Designing a minibinder against a DUF4251 domain-containing protein

The target is a DUF4251 domain-containing protein from a Bacteroidales bacterium.

Target sequence: MKKIIFILSIVLMVALQARSQEVPALLDEAAGAYKNGNLEDARFALQQALNGINQAIGRDILEMLPQQLGDMNAVAESDNVTGLNTGFAGLFVSRHYKGEVNHAEVEIMSDSPFLASINMLLSMPVFLASDPNQKRIKIDGQKALLTKTPAQEEQLVNYDVQLVFGNTLFTFTVTGIEDENQVTAMLDKIPVRGIMAVAE

Starting binder: MDLGKSEEEIRSHIAKKMGKLIARLVKIFQKVMEDVDDDDEEKEVKSAKKKLKDLVELFEKAVGESNDEEAKKILKEIMELLKKIQ

This is the structural model for those sequences.
Amino acid sequence: MKKIIFILSIVLMVALQARSQEVPALLDEAAGAYKNGNLEDARFALQQALNGINQAIGRDILEMLPQQLGDMNAVAESDNVTGLNTGFAGLFVSRHYKGEVNHAEVEIMSDSPFLASINMLLSMPVFLASDPNQKRIKIDGQKALLTKTPAQEEQLVNYDVQLVFGNTLFTFTVTGIEDENQVTAMLDKIPVRGIMAVAE
Amino acid sequence: MDLGKSEEEIRSHIAKKMGKLIARLVKIFQKVMEDVDDDDEEKEVKSAKKKLKDLVELFEKAVGESNDEEAKKILKEIMELLKKIQ
């Protein structure tokens, strides 16, 4: 009993220390660099601190995601949270779901230089008119684009769903589910507005 | 082994996923514009449509090679052409 409690206490302290020490230490480093006139080093430390905060936000988003979608269960070892400080995204969150044949993925990505172009493209009315495998749907009151890739021989049917909210791209993919109504029922289980508000 | 491999792989994954989405959306736009009667189109619009096709191929190549600066440059040109055709 005491040995188990001691081990659990050590694991808890290590986990809390690992998560919280990176950001406070980076903020201290930025302050020190600034005081010494090292403005580039201060900027870099602040960028790293922001990425650590984004990782904390991403873990909160994972907790908002359901543990099950239809007959698919979350694959805990697939959970990924990355705070990125440059390039195409500042926040990356992903979770995979797996059933016997079907699988799905939720991805949330923010602070990408491509997002403005994606948002403009997704807003174009041309997508509503001409392709039966493309349609605009609503998820939690937000407009999204749903793309169906029909099954072919040994490739299962796939649905891709995307929406942009502020600086964040939400994507959902599911393979092996033919019925679009089942796909939208899964999306209804995801609190997209709440997730996007936290990611913003 | 590179200890930063997973972060770099994730960054590459994001760039490729967003780049592929952009290319797909532009190709849908191109398909709709090809279905419009082009007998009445101005030569400038026809030229822009052809250039757009070439730019999408270059964009896909830059994305596939993880050449972020080239991909950004080409994307600006694509978006400018879309404004002209629209």
């Amino acid at each position: 009993m005491k040995k188990i409690i001691f081990i659990l206490s050590i694991v808890l302290m290590v986990a809390l220390q690992a998560r919280s020490q990176e950001v406070p230490a980076l903020l201290d480093e930025a302050a020190g660099a600034y005081k010494n006139g090292n403005l580039e080093d201060a900027r870099f430390a602040l960028q790293q601190a922001l990425n650590g905060i984004n990782q904390a936000i991403g873990r909160d988003i994972l907790e908002m995601l359901p543990q099950q979608l239809g007959d698919m269960n979350a694959v805990a070892e697939s959970d990924n949270v990355t705070g990125l400080n440059t390039g195409f995204a500042g926040l990356f969150v992903s979770r995979h779901y797996k059933g016997e044949v079907n699988h799905a993925e939720v991805e949330i990505m923010s602070d990408s230089p491509f997002l403005a172009s994606i948002n403009m493209l997704l807003s174009m009315p041309v997508f509503l008119a001409s392709d039966p495998n493309q349609k605009r749907i609503k998820i939690d009151g937000q407009k999204a684009l749903l793309t169906k890739t029909p099954a072919q021989e040994e490739q299962l049917v796939n649905y891709d769903v995307q929406l942009v909210f502020g600086n964040t791209l939400f994507t959902f993919t599911v393979t092996g589910i033919e019925d679009e109504n089942q796909v939208t029922a899964m999306l209804d289980k995801i609190p997209v507005r709440g997730i996007m508000a936290v990611a913003e | 082994m590179d200890l930063g491999k997973s972060e770099e792989e994730i960054r590459s994954h994001i760039a490729k996923k967003m780049g592929k989405l952009i290319a797909r959306l532009v190709k849908i736009f191109q398909k709709v514009m090809e279905d419009v009667d082009d007998d009445d189109e101005e030569k400038e619009v026809k030229s822009a449509k052809k250039k757009l096709k070439d730019l999408v191929e270059l964009f896909e190549k830059a994305v596939g090679e993880s050449n972020d600066e080239e991909a950004k440059k080409i994307l600006k040109e694509i978006m400018e052409l879309l404004k002209k055709i629209q």

Every structure and binding outcome here is computed rather than measured.

With D2N and I14N, is the binder predicted to attach better than the starting design, our first incumbent? No, less well. Binder I14, in the first helix, lies against target F92 and M109. Asparagine keeps both contacts but probably suits this greasy patch poorly. The new N2, in a loop, only grazes the target.

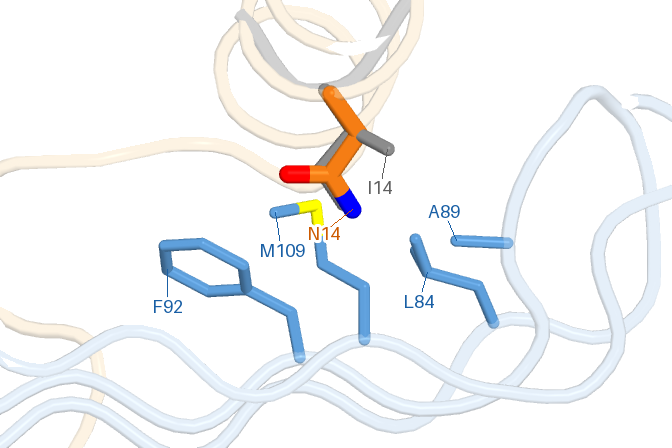
I14N beside target F92 and M109, with the old side chain gray, the new orange and target residues blue. Only one of the repeated predictions is pictured each time, with dashes for its possible hydrogen bonds; only those that persist from model to model count as bonds in the text.

How does a design with G4P and I14N compare in predicted affinity? It falls short of the incumbent. Binder N14 hydrogen-bonds to target T82 but leaves M109, while P4 merely brushes target N80. Both designs with N14 suggest a nonpolar preference here, though neither isolates it.

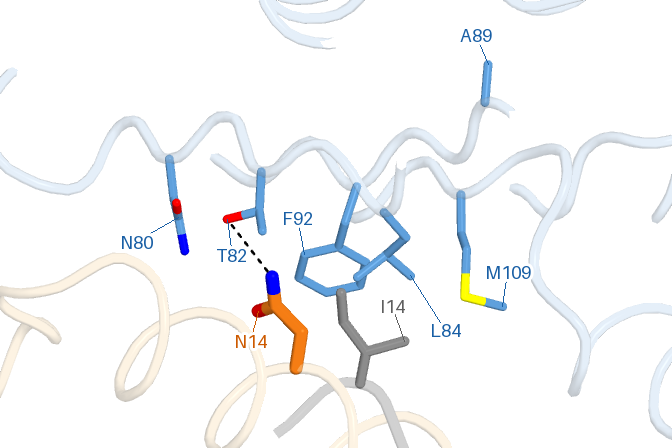
I14N with target T82, F92 and M109.

Is the modelled effect of M18I and F29L enhancing, neutral or detrimental? Strongly detrimental. Binder M18 reaches into a largely hydrophobic pocket of target M109, S112, F114, L115, I118 and L169. The shorter, branched isoleucine keeps only M109 and F114. Binder L29 retains target M124 but loses V126, and the pose shifts.

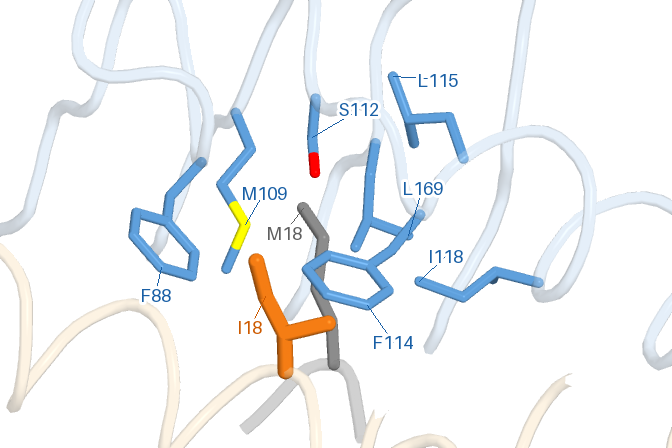
M18I among target M109, F114, L115 and I118.

Are F29L and S66Y deleterious to predicted binding? Yes, severely. Binder F29 rests on target M124 and V126, whereas S66, in the second helix, has no steady contact. Losing the aromatic ring may matter in this arrangement, but the variant has no reliable pose to show why.

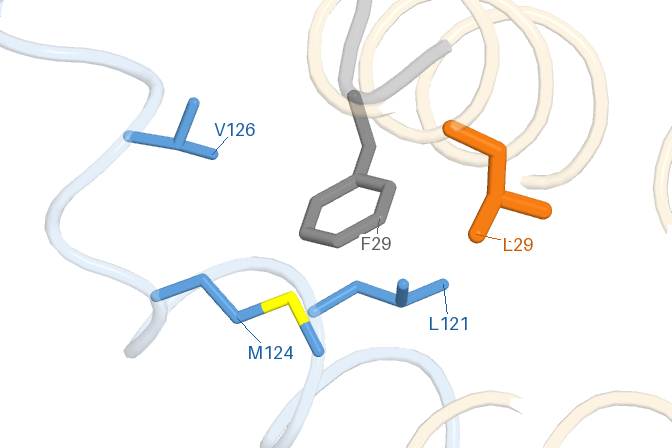
F29L, laid onto the earlier pose, beside target M124 and V126.

After I10D, L25I, I28K and V32Y, should the binder attach better? No, it is predicted to attach less well. Binder I10 covers target T82 and F92, and aspartate gives up both, plausibly because charge suits an aromatic surface poorly. In a shifted pose, binder I25 trades target L121 and F127 for I118 and L169, K28 hydrogen-bonds to target T147 and Q162, and Y32 moves onto target F127.

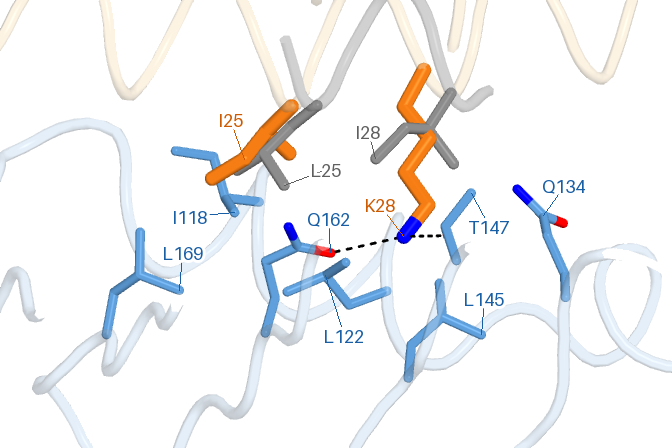
L25I and I28K near target I118, L122, T147 and Q162, with the old binder laid onto the new pose.

Where do E7V, I14M, K17N and D68Y leave the predicted affinity? Close to that of the incumbent, which stays. Binder M14 remains nonpolar, keeping target F92 and M109 and adding L84. Binder N17 exchanges salt bridges with target E105 and E107 for a hydrogen bond to E107. V7 makes only glancing contact and Y68 nothing steady, so gains and losses may cancel.

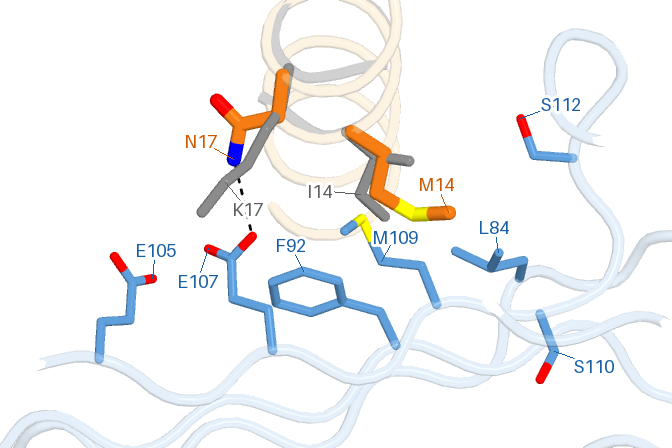
I14M and K17N with target F92, M109, E105 and E107.

How would you classify the computed effect of R11K and R24G? Detrimental. Binder K11 gains a hydrogen bond to target T86, but glycine removes the salt bridge from binder R24 to target D160. Glycine also tends to loosen a helix, which could add to the cost.

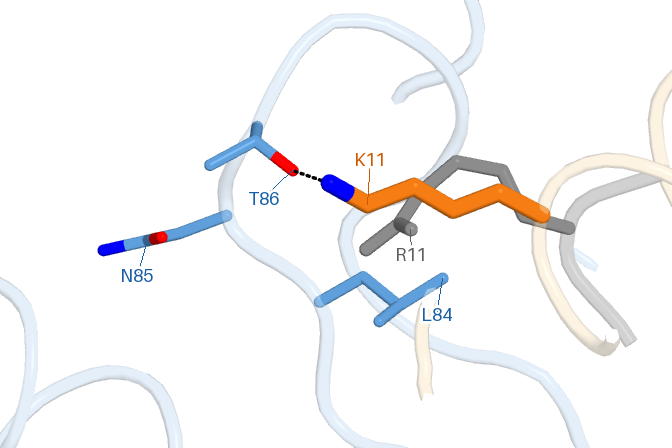
R11K beside target L84, N85 and T86.

Are E7M and M18K expected to harm binding? Yes, greatly, and the model cannot place the binder with confidence. Binder E7 lies against target L84, where methionine seems chemically reasonable. The likelier problem is lysine, which would bring a charge to the hydrophobic pocket that binder M18 fills.

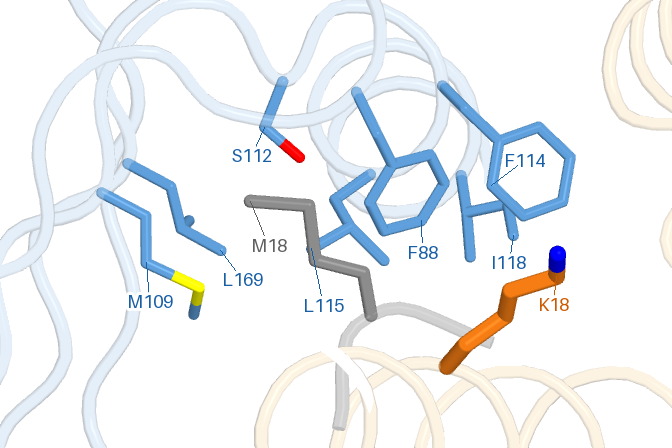
M18K with target M109, F114, L115 and I118.

Do A15W, L21T, D68W and M79L improve the predicted attachment? No, they weaken it. Binder W15 extends from target F88 to P113 and F114, L79 in the third helix preserves contact with target S117, M120 and L121, and W68 finds no steady partner. Binder L21 sits on target I118 and Q162, which the smaller threonine hardly reaches, a possible source of the loss.

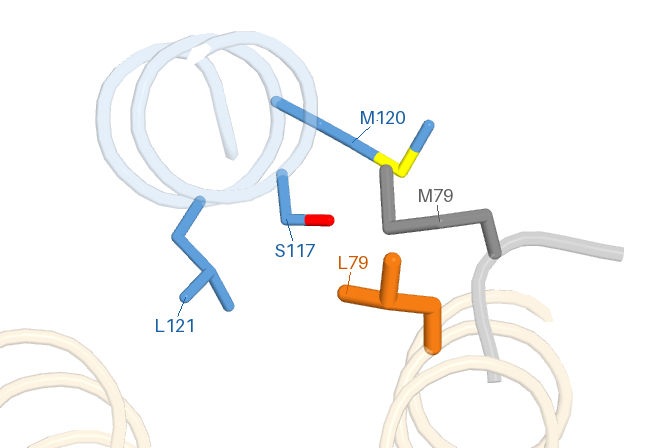
M79L against target S117, M120 and L121.

How does a design carrying I28K and E44R compare in modelled affinity? It matches the incumbent closely and is not kept. Binder K28 still lies along target F127, losing Q134 but forming a salt bridge with D131. Lysine's hydrocarbon stem and charged tip seem to suit this mixed surface. Binder position 44 has no steady contact either way.

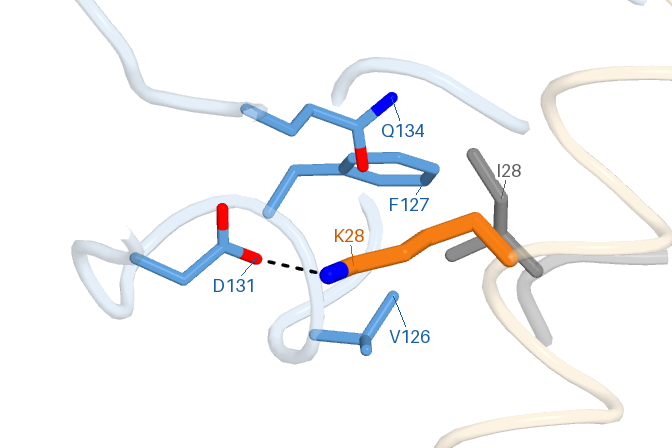
I28K near target F127, D131 and Q134.

Are M18I and K72Q enhancing, neutral or detrimental in the prediction? Detrimental. Binder I18 touches target F88, M109 and F114 but loses S112, L115, I118 and L169. Binder position 72 switches from target P113 to F114. In this pose, methionine's reach appears useful.

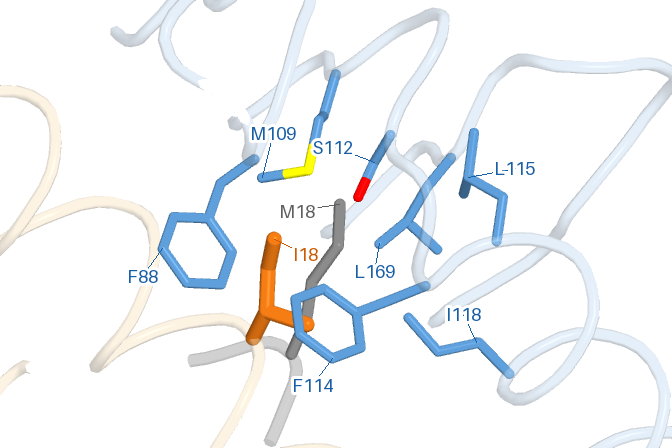
M18I among target F88, M109, F114 and L115.

Are E7F, F29L, F59Y and A62T deleterious to predicted binding? No, they are advantageous, and this design becomes the incumbent. Where binder E7 meets only target L84, phenylalanine spreads over T82, L84, N85 and T86. The pose shifts and the second helix engages, with binder Y59 on target F88 and F114, and T62 on target G87 and F88.

Binder M18 now rests on target F88 and F114, while L29 barely reaches target F127. The new aromatic packing may offset what those positions surrender, but no single replacement can take the credit.

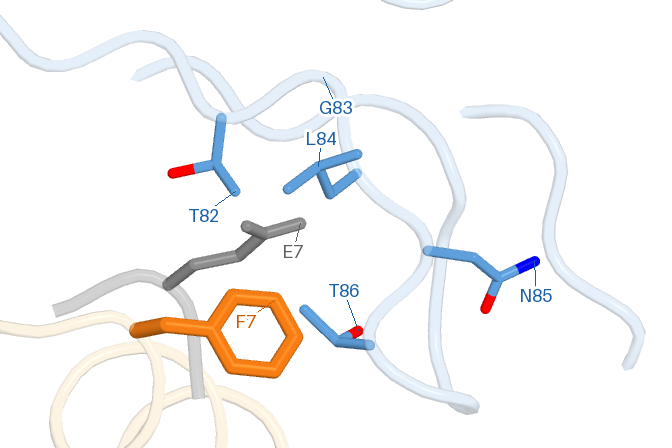
E7F beside target T82, L84, N85 and T86.

With R24Q and E44W, is the binder predicted to attach better than this incumbent? No, about as before, and neither is carried forward. Binder R24 now lies on target Q134 and T147 and hydrogen-bonds to Q162; glutamine bonds to T147 instead, perhaps an adequate substitute. Binder W44 adds target M124 to its contacts with P125 and V126, without evident net benefit.

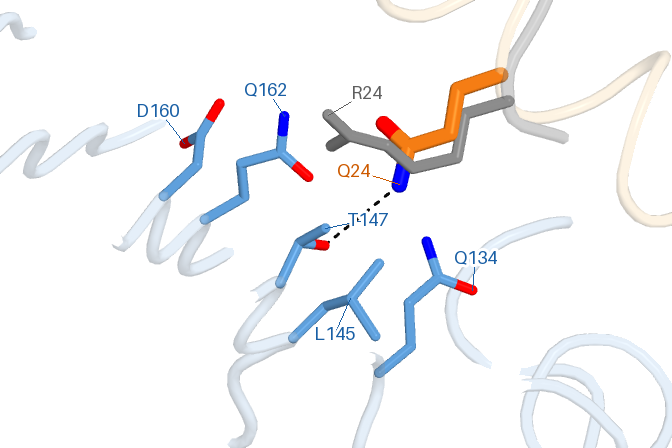
R24Q near target Q134, T147 and Q162.

How does the predicted affinity compare after A15W, K17H, L25Q and L58I? It falls far short, with no dependable pose. In the incumbent, binder L25 nestles against target I118, L122 and F127, an unpromising place for a polar amide. Histidine may forfeit binder K17's salt bridges to target E105 and E107, tryptophan may crowd target F88, and isoleucine could disturb binder L58's fit against target P113 and F114. These possibilities cannot be separated.

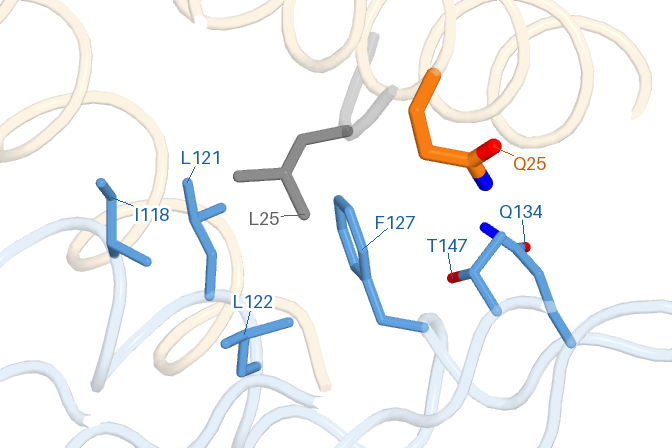
L25Q, laid onto the earlier pose, near target I118, L122 and F127.

How would you classify the modelled effect of I14L and R24S? Detrimental. Binder L14 keeps target F88 and F92 but loses T86 and M109 as the pose shifts, so shape may matter as well as hydrophobicity. Binder S24 has no steady contact, presumably being too short to reach arginine's partners.

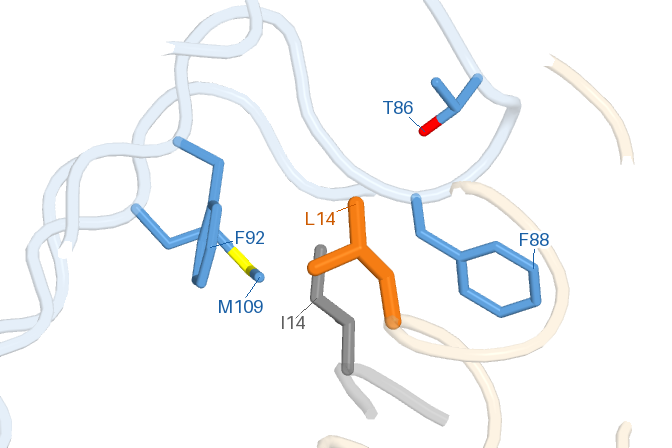
I14L with target T86, F88, F92 and M109.

Are M18I and N67G expected to harm binding? No, they are advantageous, and both are kept. Binder I18 touches target F88 and F114 just as M18 does in the incumbent, so methionine's length may no longer be needed. G67, in a loop, has no steady contact but might ease the turn. Elsewhere, binder K17, L25 and V63 gain target M109, L121 and F88 respectively, while the salt bridges from binder K17 to target E105 and binder K31 to target D131 disappear. The contacts do not settle which replacement helps.

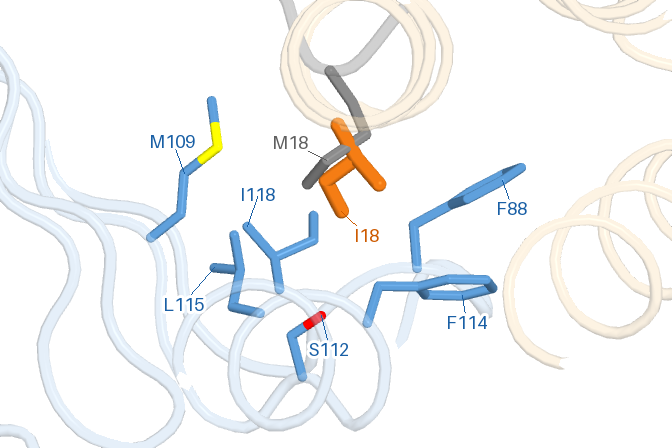
M18I beside target F88 and F114.

This last design is the best overall, carrying E7F, M18I, F29L, F59Y, A62T and N67G. It is predicted to bind better than the start, with a confidently modelled interface.

Final binder: MDLGKSFEEIRSHIAKKIGKLIARLVKILQKVMEDVDDDDEEKEVKSAKKKLKDLVELYEKTVGESGDEEAKKILKEIMELLKKIQ

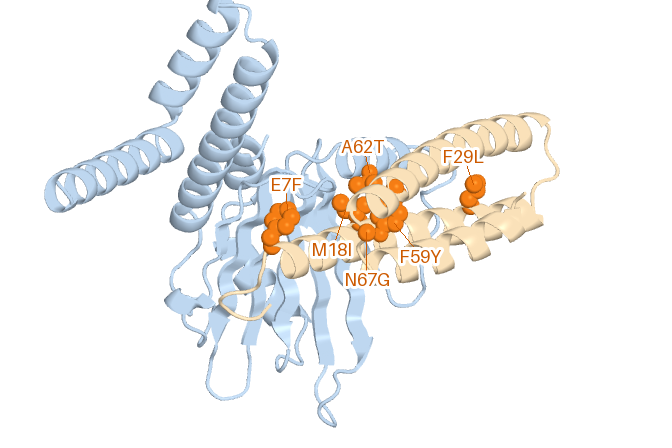
The final complex, target pale blue and binder pale orange, with side chains that differ from the start as orange spheres.

The predictions favor a largely hydrophobic face built from the binder's first two helices. At one end, an aromatic residue at binder position 7 covers target L84 to T86, while isoleucines at 10 and 14 cover target F92. In the middle, binder I18, Y59 and T62 gather around target F88 and F114, supported by A15, L55, L58 and V63. Farther along, binder L21, I22 and L25 meet target I118, with L25 also reaching L121, L122 and F127.

Polar side chains are favored beside this face: lysine at binder position 17 pairs with target E107, and position 24 appears to want a long hydrogen-bonding residue such as arginine or glutamine. Binder positions 28 and 44 seem tolerant.

The predictions argue against polar or charged residues at binder positions 10, 14, 18, 21 and 25, very short ones at 24, and perhaps tryptophan at 15, although all were tested alongside other replacements. Side-chain size is best judged in context: M18I and F29L accompany predicted losses when made on the starting design, yet both belong to the best design, in which the second helix shares the interface.